Designing an antibody Fv against the ribosomal processing protease Prp

The target was Prp, a ribosomal processing cysteine protease from Negativicutes. The site combined a helical surface with neighbouring strands and loops.

Target sequence: MIRVEIVRNRAGAIESFCVTGHANTAPHGADIVCAGVSALTDSAVLGLERHLGRKLTLQAGSGLLSVKLAAPPDERTDAILETMLLGIKEIARLYPRIVRIVEHGR

Starting heavy and light variable domains: VH: QVQLVQSGAEVKKPGASVKVSCKAFGYFLLSNLTHWVRQAPGQGLEWVGWILHLSGVTNYAQKFQGRVTMTRDTSISTAYMELSRLRSDDTAVYYCARQGVFDPSNVIWGQGTMVTVSS VL: DIQMTQSPSSVSASVGDRVTIACRASESVDDDLNWYQQRPGKAPQLLIYAADNLQSGVPSRFSGSGSGTDFTLTINSLQPEDFATYYCQQQHLGTVTFGGGTKLEIK

Modelled complex:
């Protein structure tokens, strides 16, 4: 199970996301789903860091990618992160046994 | 279909540095860790650290902190490990291994690079 | 650093025997534990990932179990090709540690 955790501030803007776990419970098609999630999270990190020049707090390891904005979110970071989340939601809809999304508000 | 090819064997004197390369063929994911693992003759496996190809973030084993530098060049799918202030007990085979962040079964090992440190 | 204690350090067994190798972590690693096989002169090969999942192409006589701090690799009905050194390896929360290894020798 790949778990995607989204943290939103009181205004509803995404301030961090954390992807944990592995697709080890799904026998077929799991590599395509992992590749899809990775492409979306990679694109978001590239957009935030290389295109927008934003500083990120980034942790990684096997079955772990945690990304947090150092500064408060704004309209440009929202565009990148909400696009990422929309793509992940489509994957989770198609493969609910492989990908699960959990959102946390403050 | 995915293959890691490491640079050739190195012979170094104490106090020198060595830089080992690890090039991936047929591999396109940026969310990969490149691990470096060494094995002294007749000894077990010892983790040196990893680098995340996406961002260049690294994590080094405490034993190597201050002597190891890991870098990557995403344009040629290559990771590097540089170990400085070499000692005779750094003599080992140095392996790279690439692992998908979200797929732990997706692990590919390089062939190993022998680094010999002798006076 | 998380320490991994592997036992026994070596074992001598006959073809057909059941072999059990233990690995203990100094703190919980959840299920973030792998088992590797290494033949002399070769790179390690992944056998078991996430404590109990067989890698593709690994024979079903291999199995892994455990969670938290205590883990076991079991080989049911040892075959001549199983002569190798076995390592456990944790990868919990971005750090990696190998066990000391278990050399399996066929009588």
């Amino acid at each position: 199970m790949i778990r995607v955790e989204i943290v939103r501030n009181r205004a509803g803007a995404i301030e961090s996301f954390c992807v944990t776990g592995h697709a080890n419970t799904a026998p077929h098609g799991a590599d395509i789903v992992c590749a899809g999630v990775s492409a979306l999270t990679d694109s978001a990190v590239l957009g935030l860091e290389r295109h927008l020049g934003r500083k990120l707090t980034l942790q990684a390891g096997s079955g772990l990618l945690s990304v947090k904005l150092a500064a408060p979110p704004d309209e440009r970071t929202d565009a990148i992160l909400e696009t990422m989340l929309l793509g992940i939601k489509e994957i989770a809809r198609l493969y609910p046994r492989i990908v699960r999304i959990v959102e946390h508000g403050r | 279909q995915v293959q890691l090819v490491q640079s050739g064997a190195e012979v170094k004197k104490p106090g020198a540095s060595v830089k080992v390369s690890c090039k991936a063929f047929g591999y396109f994911l940026l969310s990969n860790l490149t691990h470096w693992v060494r094995q002294a003759p007749g000894q077990g496996l010892e983790w040196v650290g990893w680098i995340l190809h996406l961002s260049g973030v690294t994590n080094y084993a405490q034993k190597f902190q201050g002597r190891v530098t890991m870098t990557r060049d995403t344009s040629i799918s290559t990771a590097y490990m540089e170990l400085s202030r070499l000692r005779s007990d750094d003599t080992a085979v140095y392996y790279c291994a690439r692992q998908g962040v979200f797929d732990p079964s997706n692990v590919i090992w390089g062939q190993g690079t022998m680094v010999t440190v002798s006076s | 650093d998380i320490q991994m204690t592997q036992s026994p350090s070596s074992v001598s067994a006959s073809v057909g025997d059941r072999v059990t190798i233990a690995c203990r972590a100094s703190e919980s690693v959840d299920d973030d534990l792998n088992w590797y096989q290494q033949r002399p002169g070769k790179a390690p090969q992944l056998l078991i990932y996430a404590a109990d999942n067989l890698q593709s192409g690994v024979p079903s006589r291999f199995s892994g179990s455990g969670s938290g701090t205590d883990f076991t690799l079991t080989i049911n009905s040892l075959q001549p090709e199983d002569f190798a050194t076995y390592y456990c390896q944790q990868q919990h929360l971005g750090t990696v540690t190998f066990g000391g290894g278990t050399k399996l020798e066929i009588k």

Numbering runs sequentially along each chain, and binder residues are marked heavy or light. All structures were predicted, and every statement about binding was inferred from them without measurement.

At the start, heavy L30, S31 and L54 met the target helix carrying D42, V45 and L46. Heavy L33, W50, L52 and S55 lined the target strand from L58 to G61. In CDR-H3, heavy F102 lay against target V19 and L65, while light Q91 reached target S62 from CDR-L3. This design was the first running best.

Step 1. The variant with heavy S55→D, light Y49→R and light A50→P, set against the running best, was predicted to be a far weaker binder. Heavy S55 had rested on target L58, while both light residues only grazed target N24. No reliable pose emerged. A carboxylate beside leucine may have been unfavourable, as may proline in CDR-L2.

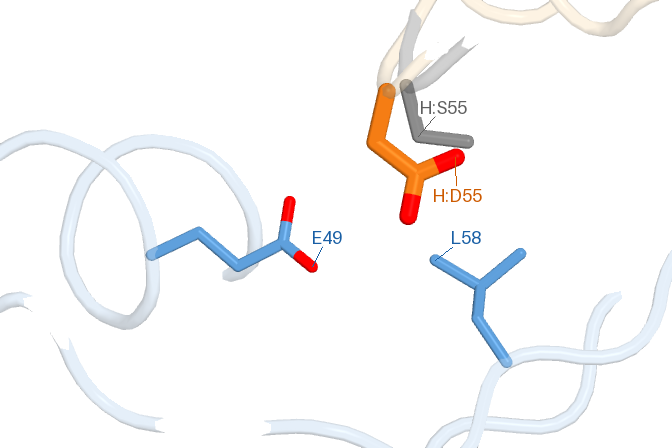
Heavy S55→D beside target E49 and L58, with the old side chain gray, the new one orange and target residues blue. Only one of the repeated predictions is pictured each time, with dashes for its possible hydrogen bonds; the text counts only contacts that most of the models share.

Step 2. Here heavy L30→I and L54→D were examined. Predicted binding was greatly diminished, and the Fv could not be placed with confidence. Both leucines had touched target L46, and heavy L54 also met target D42 and V45. Aspartate there plausibly removed hydrophobic cover and brought like charges together.

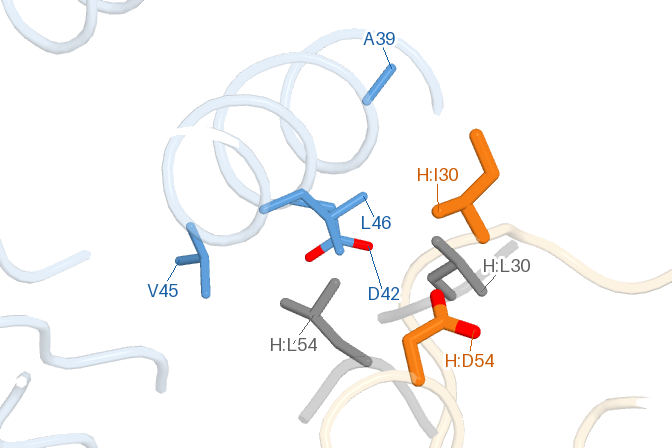
Heavy L54→D and L30→I with target D42, V45 and L46.

Step 3. Next came heavy L30→H, S31→Y, L33→R and L52→W. Predicted affinity worsened sharply. Heavy S31 had hydrogen-bonded to target D42, and the leucines had met target L46, G61 and A60, respectively. Larger side chains may have crowded this surface, although there was no dependable model to show it.

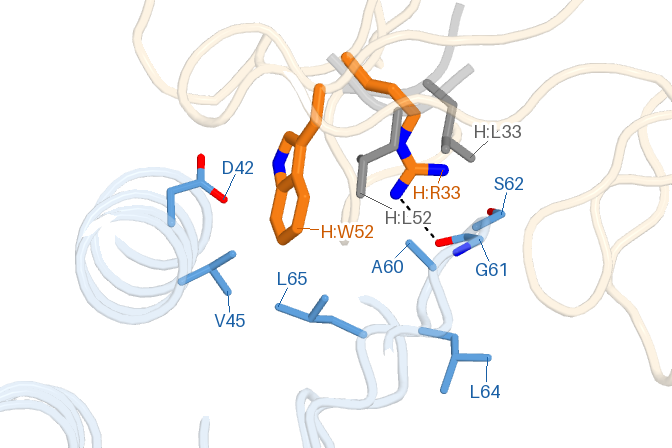
Heavy L52→W and L33→R near target D42, A60 and G61.

Step 4. Heavy L30→K and D103→Q had essentially no effect on predicted binding and were not kept. Lysine still lay on target L46, probably through its aliphatic stem, and its backbone hydrogen-bonded to target D42. Glutamine preserved the contact with target C34. Added packing elsewhere, on target A35 and L64, brought no net gain.

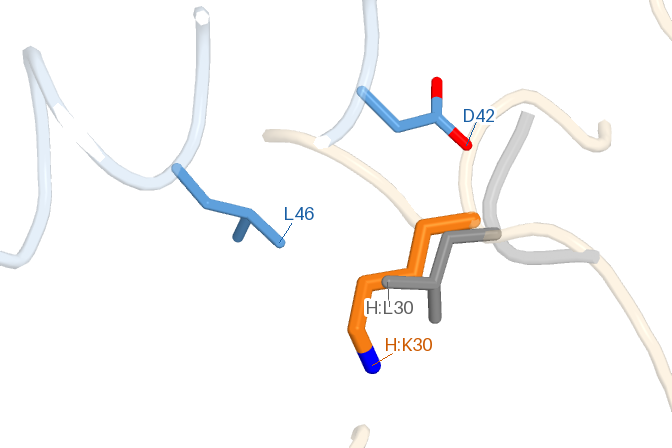
Heavy L30→K with target D42 and L46.

Step 5. In the heavy L54→N, S55→A, V101→T and F102→I variant, predicted recognition was far poorer than in the running best, with no trustworthy pose. Heavy V101 had bonded backbone to backbone with target G63, which threonine could in principle also do. Lost hydrophobic packing, by heavy L54 on the helix or heavy F102 on target V19 and L65, seemed a likelier cause.

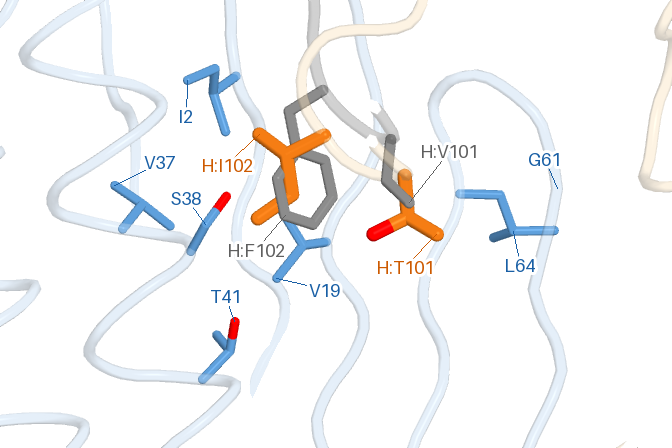
Heavy F102→I and V101→T near target I2, V19 and L64.

Step 6. The modelled complex suggested that heavy D103→N, heavy P104→N and light Q91→D left binding about unchanged, so the running best stood. Contacts with target C34, H22 and S62 survived. Heavy N103 added a hydrogen bond to target D31, and heavy N104 to target N24. Such bonds may only have repaid the cost of displacing water.

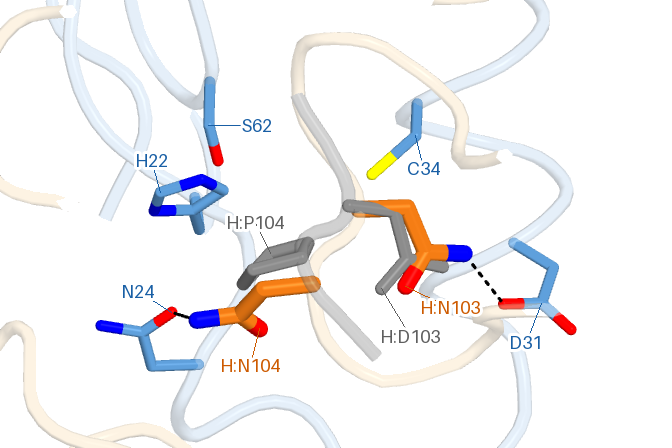
Heavy D103→N and P104→N with target H22, N24, D31 and C34.

Step 7. The variant with heavy L54→M and V57→F plus light Y49→E and N53→A was computed to be a much weaker binder, and its placement was uncertain. Only heavy L54 had been well packed; the others skimmed target L58 or N24. Methionine is hydrophobic too, so leucine's branched shape may have mattered, though the other substitutions could also have been responsible.

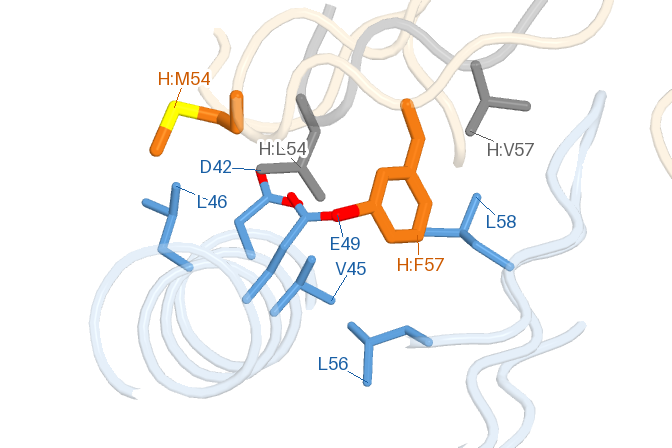
Heavy L54→M and V57→F with target V45, L46 and L58.

Step 8. Here heavy W50→F, heavy F102→P and light N53→S were examined. Predicted binding fell steeply, leaving no credible pose. Heavy W50 had covered target A60 and G61, and heavy F102 target V19 and L65. Both replacements offered less surface, and proline may also have distorted CDR-H3.

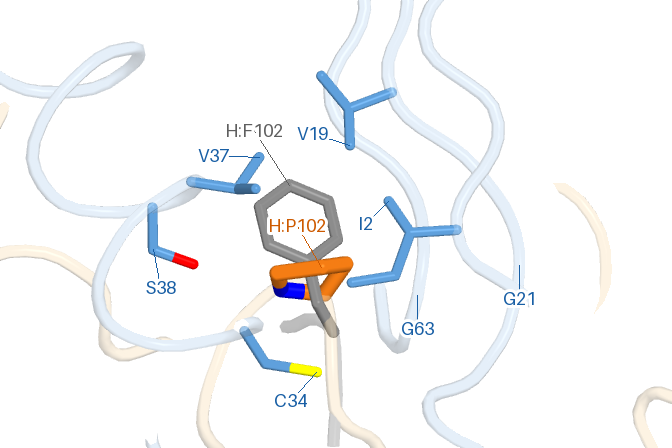
Heavy F102→P near target I2, V19, C34 and G63.

Step 9. Heavy L54→Y, S55→Y and F102→V followed. Expected affinity worsened greatly, and the new contacts could not be established. Tyrosines may have been too bulky against the target helix and target L58, while valine probably lacked phenylalanine's reach toward target V19 and L65.

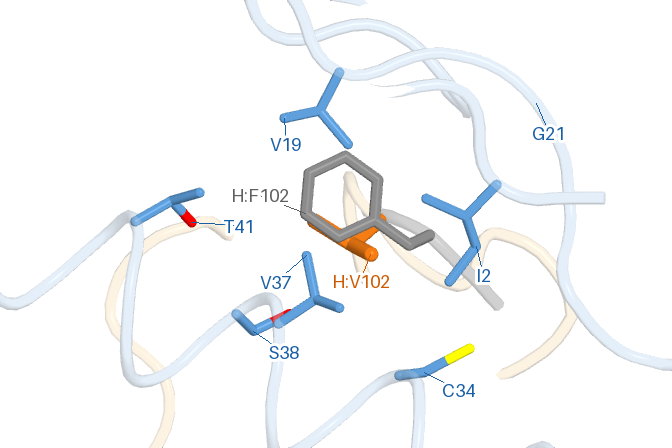
Heavy F102→V near target I2, V19 and C34.

Step 10. Heavy D103→N with light D32→E, N53→I and L93→G improved predicted binding, and all were carried forward. Heavy N103 exchanged packing on target C34 for a hydrogen bond to target D31, plausibly relieving repulsion between carboxylates. Light I53 settled against target N24, whereas light E32 stayed peripheral and light G93 made no lasting contact. Elsewhere, heavy T74 bonded to target R50, and packing extended to target A35 and L64. The same asparagine had appeared in step 6 without a gain, so it could not take sole credit.

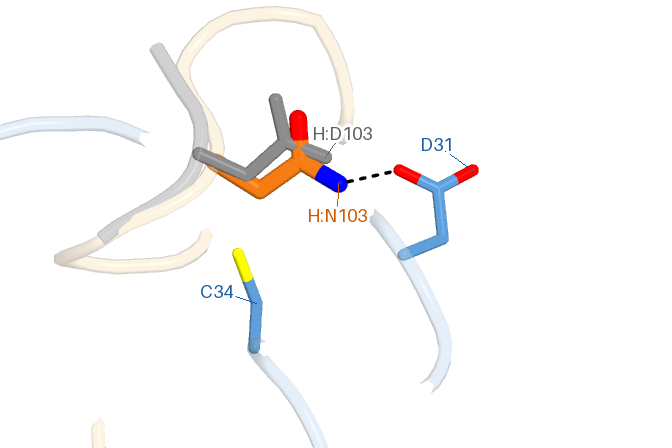
Heavy D103→N with target D31 and C34.

Step 11. In the heavy L33→F and light G94→T variant, predicted recognition improved, giving a new running best. Leucine had touched target G61; phenylalanine covered target A60 as well, and light T94 brushed both. Such small residues leave a flat surface that probably suited a ring. Heavy F102 also gained target I2 and C34, although heavy L54 lost its packing on target L46, as did light I53 on target N24.

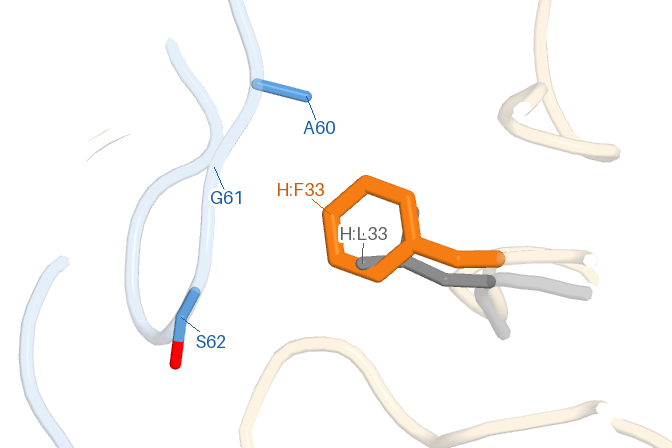
Heavy L33→F with target A60, G61 and S62.

Step 12. Modelling suggested that heavy L52→D and L54→F greatly loosened binding, and it yielded no convincing complex. Heavy L52 had sat at the edge of target L58, A60 and L65, a nonpolar setting likely to penalize a charge. Heavy L54 had fitted against target D42, V45 and L65, where a rigid ring may not have had room.

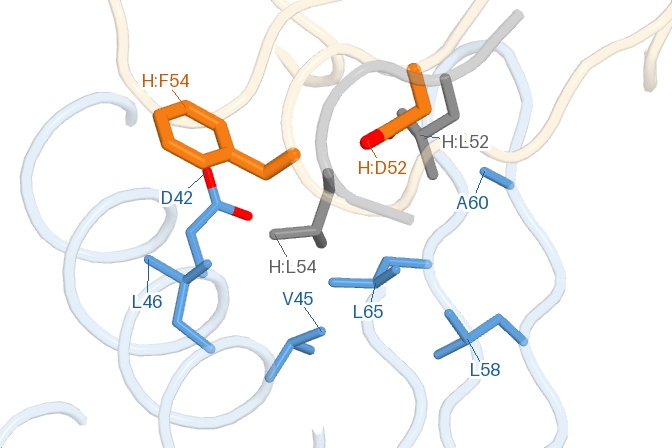
Heavy L54→F and L52→D with target D42, V45, L58 and L65.

Step 13. The variant with heavy F33→L and Q99→V plus light Q91→L and T94→S was a weaker predicted binder than the running best. Restoring leucine gave up target A60, light S94 had no steady contact, and light L91 still met target S62. Heavy F102 lost target I2, and heavy L54 traded target L65 for L46. This reversal of much of step 11 supported a role for the ring without isolating it.

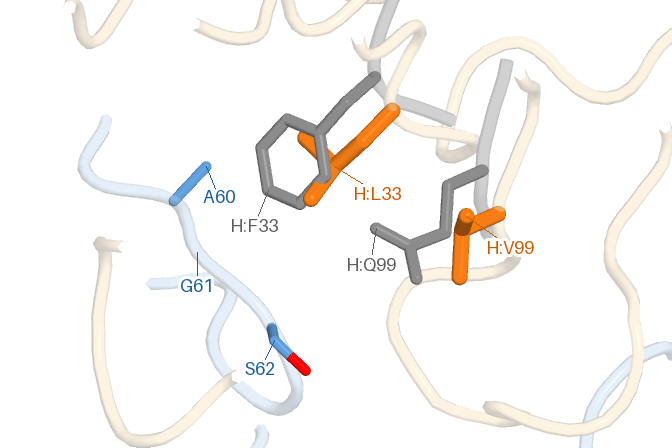
Heavy F33→L and Q99→V with target A60, G61 and S62.

Step 14. Here heavy L52→Y, S55→T, N103→S and P104→H were examined. Computed binding was greatly diminished. Yet tyrosine met target A60, threonine retained target L58, and serine and histidine hydrogen-bonded to target D31 and H22, respectively. Heavy L30 lost target L46 and heavy L54 shifted away from target L65, but the contacts did not explain so large a decline.

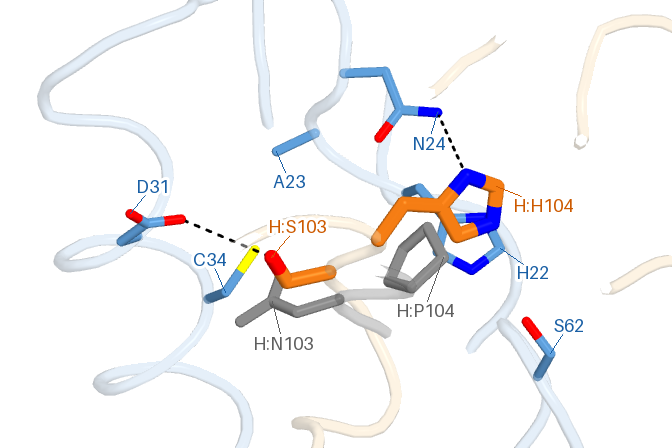
Heavy N103→S and P104→H with target H22, D31 and C34.

Step 15. Next came heavy L29→S, W50→I and F102→V. Predicted affinity worsened severely, with no reliable arrangement of the complex. Heavy L29 had touched target A35, and heavy W50 target A60. Heavy F102 had by now nestled among target I2, V19, T20, C34, G63, L64 and L65. Shrinking these side chains probably removed too much hydrophobic surface.

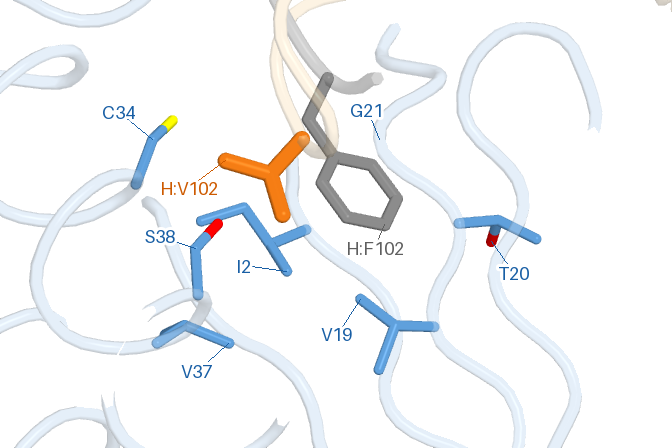
Heavy F102→V with target I2, V19, T20 and C34.

Step 16. Heavy S31→T, heavy V57→L and light E32→L improved predicted binding and were kept. Where serine had hydrogen-bonded to target D42, threonine bonded to and rested against target S38. The longer heavy L57 reached target Q59 as well as L58, while light L32 only skimmed target H22. These changes apparently outweighed lost contacts, including the bond from heavy T74 to target R50.

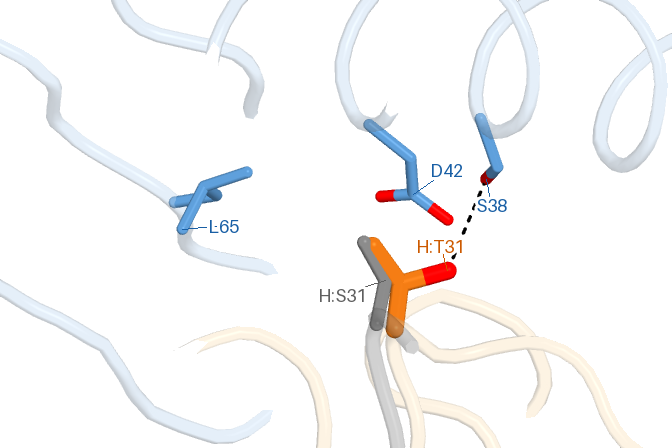
Heavy S31→T with target S38, D42 and L65.

Step 17. In the heavy L57→Y, F102→L and N103→Q variant, predicted recognition was far poorer than in the running best. Heavy L102 kept only target V19 from the phenylalanine's pocket and lost the backbone hydrogen bond with target A23. Tyrosine gave up target Q59, while glutamine met target C34 and the backbone of target D31. Since glutamine had been tolerated in step 4, the underfilled pocket was the likeliest cause.

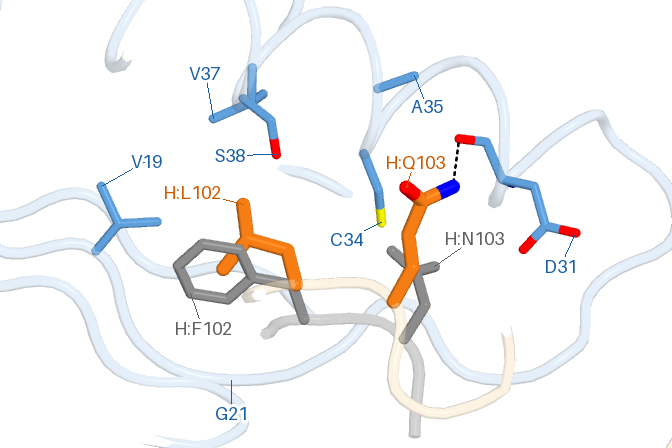
Heavy F102→L and N103→Q with target V19, D31 and C34.

The overall best was the design from step 16, carrying heavy S31→T, L33→F, V57→L and D103→N with light D32→L, N53→I, L93→G and G94→T. It was predicted to bind far better than the start, with moderate confidence in its interface.

Final sequence: VH: QVQLVQSGAEVKKPGASVKVSCKAFGYFLLTNFTHWVRQAPGQGLEWVGWILHLSGLTNYAQKFQGRVTMTRDTSISTAYMELSRLRSDDTAVYYCARQGVFNPSNVIWGQGTMVTVSS VL: DIQMTQSPSSVSASVGDRVTIACRASESVDDLLNWYQQRPGKAPQLLIYAADILQSGVPSRFSGSGSGTDFTLTINSLQPEDFATYYCQQQHGTTVTFGGGTKLEIK

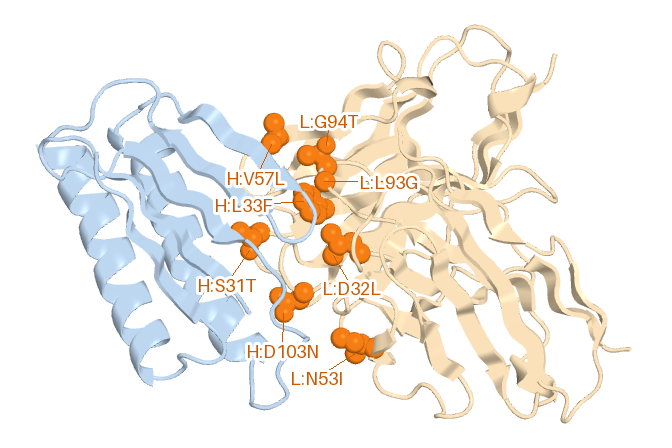
The whole final complex, with the target pale blue, the binder pale orange and side chains that differ from the start as orange spheres.

The predictions favoured an interface carried mainly by the heavy chain. Its apparent anchors were phenylalanine at heavy 102, filling the pocket around target I2, V19, C34 and L65, and leucine at heavy 54, against target D42, V45 and L46. Backbone hydrogen bonds tied CDR-H3 to target G63 and A23. Along the target strand, the favoured design used aromatic rings at heavy 33 and 50 and leucine at heavy 57. At the polar positions it used neutral hydrogen-bonding groups: threonine at heavy 31 for target S38, and asparagine at heavy 103 for target D31.

The predictions disfavoured every variant that shrank heavy F102 or W50, replaced heavy L54, or put an acid or a bulky ring at heavy 52 or 55. Because substitutions always came in groups, these preferences remained inferences. Overall, the models favoured preserving close hydrophobic fit, and extra hydrogen bonds did not reliably improve predicted binding.